An asparagine in a loop of the target, an FeS cluster biogenesis domain-containing protein from Lactobacillus, lay where the heavy-chain binding loops of an antibody Fv converged. All structures and binding outcomes described here were computed rather than measured, and experiments might show otherwise.

The target sequence was: MTDLKTISINVKDEAKAIIAKHVKPGQVVLLTLDDGSNKYSTQGGTCTIGADFQLVVVDKQDPAYDIVLENNAGFEMYTSSDEMAFLTDGLVLNARNALISLSDNSGIIDGAVSVNEYHPHALTAEEMKAGKTC

The starting Fv was: VH: QVQLVQSGAEVKKPGSSVKVSCKASGYTFTVYDISWVRQAPGQGLEYLGIINSEIGATNYNEKFKGRVTITADKSTSTAYMELSSLRSEDTAVYYCARSASTLDPEERGMSVWGQGTMVTVSS VL: DVVMTQSPLSLPVTLGQPASISCRSSQSLLEFFDNSNLYWFQQRPGQSPRRLIYEASNRSSGVPDRFSGSGSGTDFTLKISRVEAEDVGVYYCMQLEFRPPTFGQGTKLEIK

Binder residues carry the prefix H: or L: for the heavy or light chain, target residues carry none, and numbering is sequential along each chain. The asparagine, N105, met H:D33, H:I50, H:S99 and H:A100. Nearby, T88 lay against CDR-H1 and CDR-H2, while CDR-L3 covered D104 and S106 to I108. Each mutant was made from and compared with the parent sequence, meaning the best design up to that point.

The H:S99G mutant showed greatly reduced predicted binding. In the parent sequence this CDR-H3 serine rested against N105, whereas with glycine no reliable complex emerged. Removing the side chain may have cost both that packing and some order at the base of the loop.

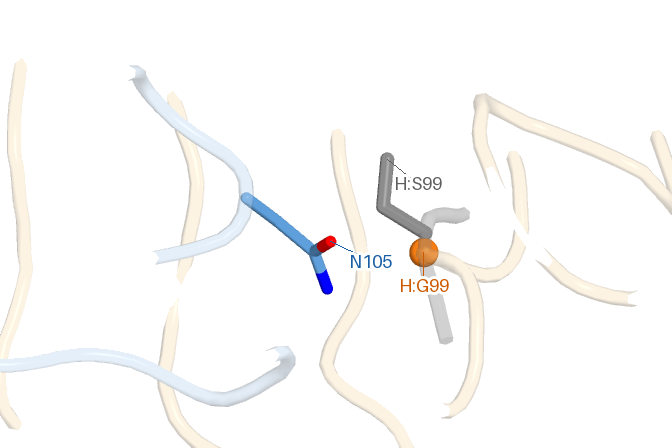
H:S99G is shown beside target N105, with the old side chain in gray, the new residue in orange and the target in blue. Here and below, any dashes link polar atoms that lie close in one sampled model; the discussion ignores those that don't recur across predictions.

Following H:N52D, the Fv was predicted to bind far more weakly. The CDR-H2 asparagine had packed against T88, and the mutant could not be placed on the target with confidence. Aspartate has nearly the same shape, so its negative charge or its lack of a hydrogen-bond donor was the likely cause.

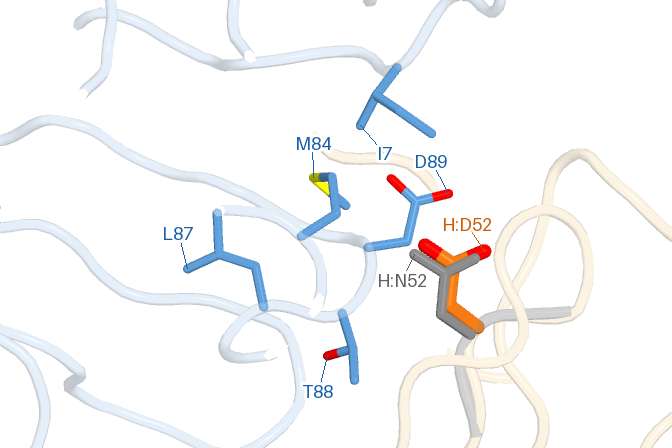
H:N52D is shown with target I7, M84, L87, T88 and D89.

If tested, L:E31A was expected to come out about level with the parent sequence. The CDR-L1 glutamate only grazed R96, as did the alanine. The opposite charges had formed no salt bridge, which probably left little to lose, and the edit was not kept.

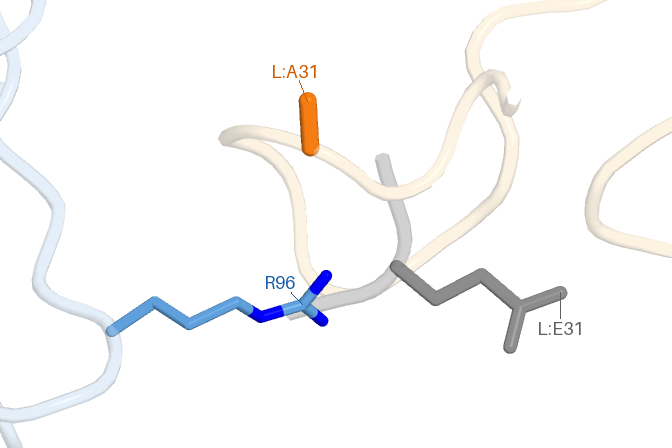
L:E31A is shown near target R96, with the old binder superimposed on the new pose.

Compared with the parent sequence, H:R108Y produced roughly equivalent computed binding. The CDR-H3 arginine had hydrogen-bonded to the backbone of D104, while tyrosine bonded to N10. Elsewhere, L:F32 met E14, L:E55 formed a salt bridge with K12, and H:K74 no longer lay near the like-charged K5. These changes apparently balanced out, and arginine stayed.

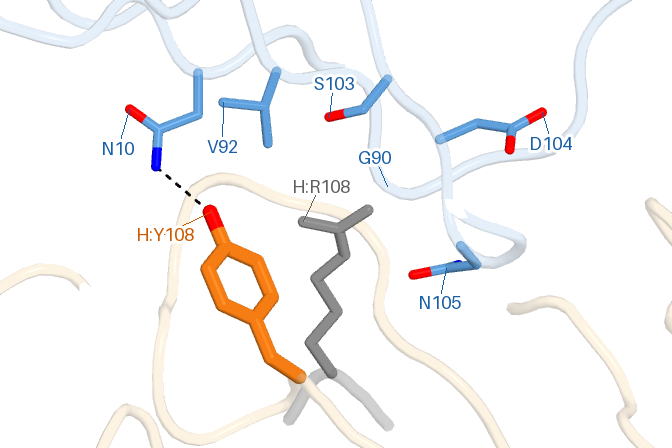
H:R108Y is shown among target N10, G90, V92, D104 and N105.

On the modelled evidence, L:R99Q was a large loss for binding. This CDR-L3 arginine had formed a salt bridge with D104, hydrogen-bonded to S106 and lain along S106 and G107. Glutamine, shorter and neutral, gave no dependable binding geometry, suggesting that the charge and reach of arginine helped anchor the light chain.

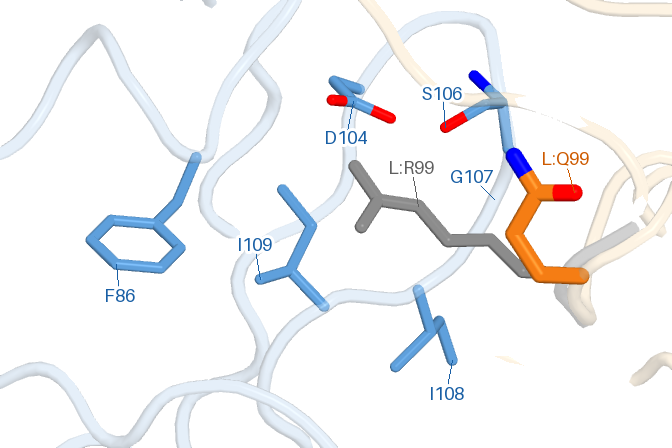
L:R99Q is overlaid on the earlier design's pose, near target F86, D104 and S106 to I109.

The H:S101K mutant showed reduced binding in the prediction. Serine had made only marginal contact with S8, yet with lysine the position of the Fv became uncertain. So slight a contact did not explain the loss, although a long, charged side chain may have been hard to accommodate in this part of CDR-H3.

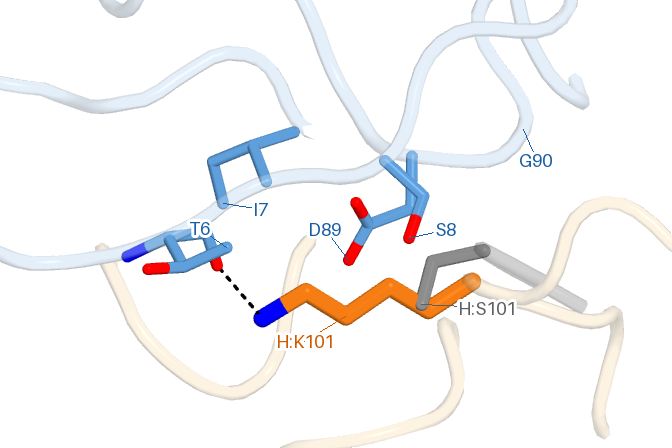
H:S101K is shown with target T6, I7, S8, D89 and G90.

Following H:T102G, the Fv was predicted to bind more strongly, and this mutant became the parent sequence. Threonine and glycine both merely brushed S8, so direct contacts did not account for the gain. Replacing a β-branched residue with glycine may have let CDR-H3 adopt a more comfortable backbone conformation.

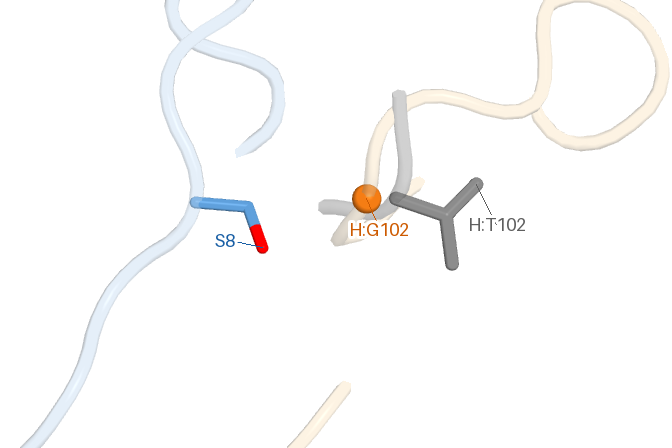
H:T102G is shown beside target S8.

Put to a test, H:I50N was expected to fall behind the new parent sequence. The CDR-H2 isoleucine had spanned T88 and N105, whereas asparagine reached only T88. H:D33 gained packing against N105, but a salt bridge between H:E54 and K5 was lost. A branched hydrophobic side chain seemed to fill the space between these target loops better, despite their polar character.

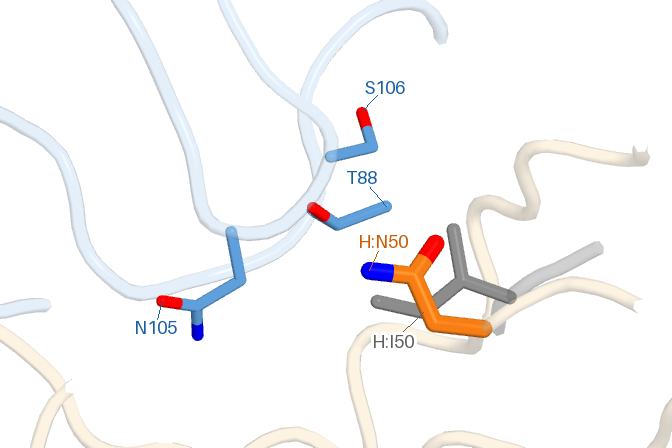
H:I50N is shown with target T88, N105 and S106.

Relative to the parent sequence, L:L96Q gave much the same computed binding. The CDR-L3 leucine had leaned on S106, and glutamine leaned on N105 instead. Exchanging one neighbour for another on the same loop appeared to be an even trade, and leucine was retained.

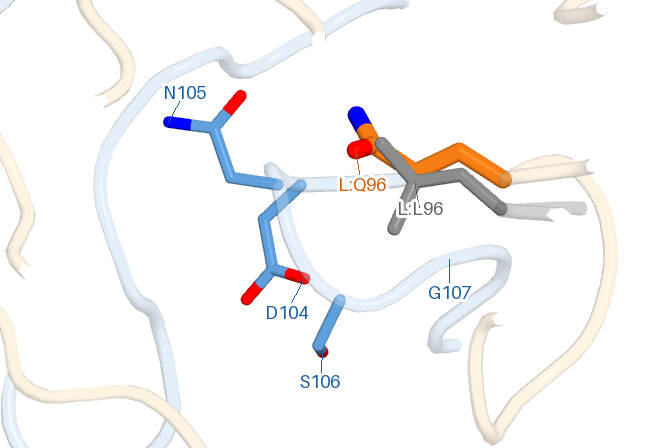
L:L96Q is shown against target D104, N105, S106 and G107.

Judged by the prediction, H:A100G was a large gain for binding, and it joined H:T102G in the parent sequence. The backbone hydrogen bond to N105 persisted, and H:L103 newly packed against I9. Losing the methyl group, or gaining backbone freedom, plausibly allowed CDR-H3 to settle more closely onto the target strand bearing I9.

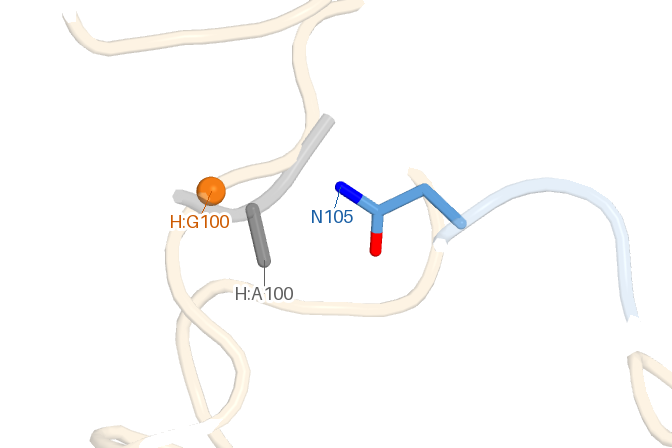
H:A100G is shown beside target N105.

The L:N35D mutant showed essentially unchanged predicted binding and was set aside. Both asparagine and aspartate at this CDR-L1 position scarcely reached K12. A negative charge might in principle have paired with that lysine, but no salt bridge appeared.

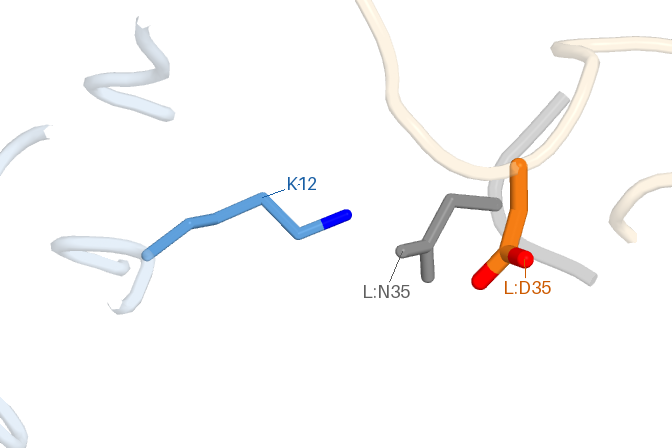
L:N35D is shown near target K12.

Following H:A57T, the Fv was computed to bind about as strongly as before. Alanine had touched only A85, while threonine also packed against F86 and L87 and hydrogen-bonded to the backbone of M84. In addition, H:R108 met V92. The richer contacts brought no clear benefit, perhaps because burying a hydroxyl group carries its own cost, and alanine was kept.

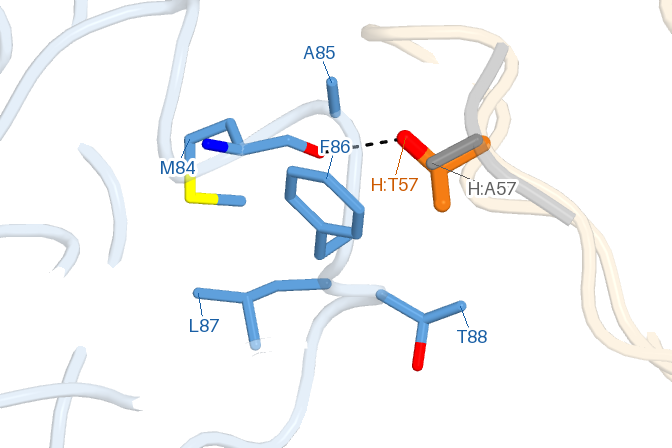
H:A57T is shown along target M84 to T88.

If tested, H:I55Y was expected to come out ahead of the parent sequence, and it was carried forward. By this stage the isoleucine packed only against M84, whereas tyrosine reached K5 and I67 as well. H:R108 gained contact with G90 and L:R99 with I109, although H:D33 lost its hydrogen bond to T88. The broad aromatic ring probably suited a patch formed by methionine, isoleucine and the aliphatic stem of lysine.

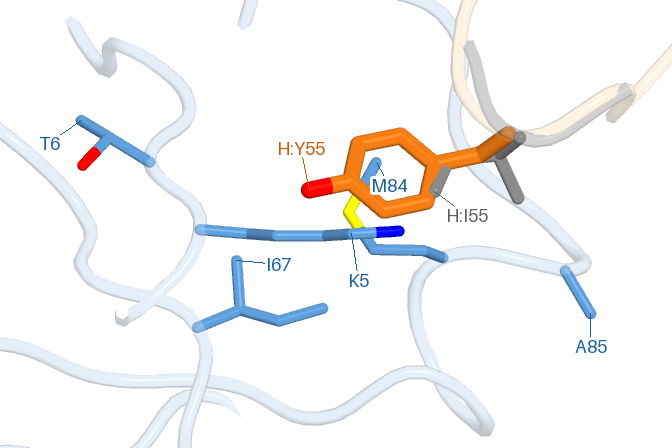
H:I55Y is shown with target K5, T6, I67, M84 and A85.

Compared with this updated parent sequence, H:N52D again produced looser predicted binding, though the drop was smaller than before. Here asparagine hydrogen-bonded to the backbone of L87, and aspartate kept only the packing against T88, consistent with a need for the amide donor. H:D33 regained its bond to T88 and L:F32 engaged target N94 and S101, but H:R108 lost its packing against G90, as did L:F98 against I108.

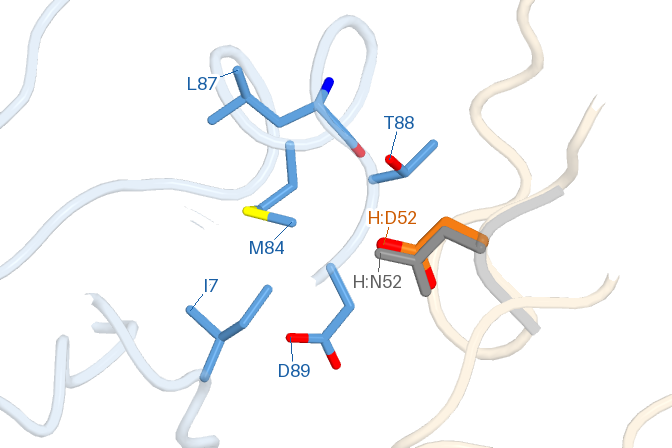
H:N52D is shown amid target I7, M84, L87, T88 and D89.

As modelled, H:G100K was a loss for binding. In the parent sequence, the glycine backbone now hydrogen-bonded to the backbone of G90 as well as to N105. Lysine preserved only the bond to N105, and H:R108 no longer packed against G90, although H:S101 gained a hydrogen bond to S8. Since alanine had also been inferior, this position seemed to favor having no side chain.

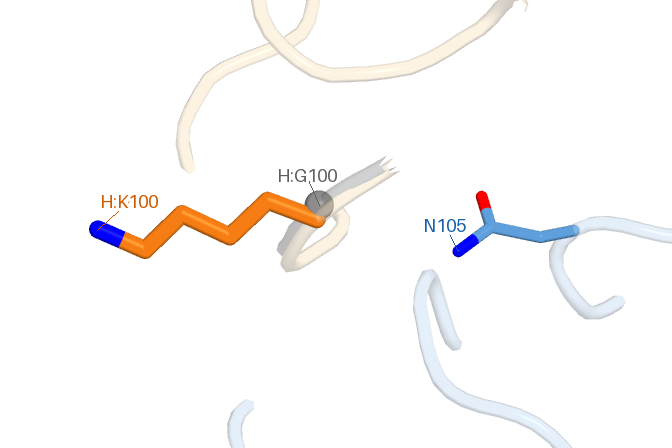
H:G100K is shown beside target N105.

The H:G102H mutant showed reduced computed binding. The glycine backbone had by now acquired a hydrogen bond to N10, whereas histidine lacked it and only skimmed S8. H:Y55 gained a bond to the backbone of T6, while the packing of H:R108 against G90 disappeared. With both threonine and histidine behind glycine, small size or backbone freedom appeared to matter here too.

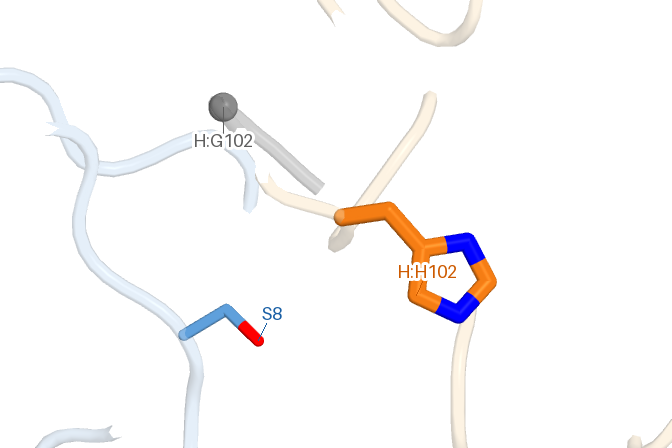
H:G102H is shown near target S8, with the old binder superimposed on the new pose.

The best design overall was therefore H:I55Y/H:A100G/H:T102G, which had a confidently modelled interface and was predicted to bind far better than the starting Fv. Its sequence was: VH: QVQLVQSGAEVKKPGSSVKVSCKASGYTFTVYDISWVRQAPGQGLEYLGIINSEYGATNYNEKFKGRVTITADKSTSTAYMELSSLRSEDTAVYYCARSGSGLDPEERGMSVWGQGTMVTVSS VL: DVVMTQSPLSLPVTLGQPASISCRSSQSLLEFFDNSNLYWFQQRPGQSPRRLIYEASNRSSGVPDRFSGSGSGTDFTLKISRVEAEDVGVYYCMQLEFRPPTFGQGTKLEIK

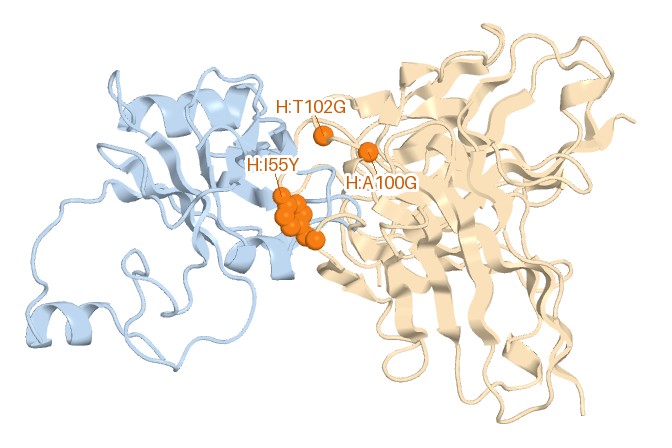
The final complex is shown with the target in pale blue, the binder in pale orange and H:I55Y/H:A100G/H:T102G as orange spheres.

Taken together, the predictions favored a binder that held the target loops around T88 and N105 with both chains. They called for arginine at L:99 to pair with D104, serine at H:99 against N105, a hydrophobic isoleucine at H:50 between T88 and N105, and a neutral amide at H:52 beside the L87 backbone. An aromatic side chain at H:55 suited the patch of K5, I67 and M84. In CDR-H3, glycine was preferred at H:100 and H:102, where the backbone itself bonded to G90, N105 and N10 while H:L103 lay along S8 to N10.

The predictions disfavored a negative charge at H:52, a small polar residue at H:50, lysine at H:101, every side chain tried at H:100 and H:102, and loss of the serine at H:99 or the arginine at L:99. The edits tried at L:31, L:35, L:96, H:57 and H:108 made little difference, even where they added contacts.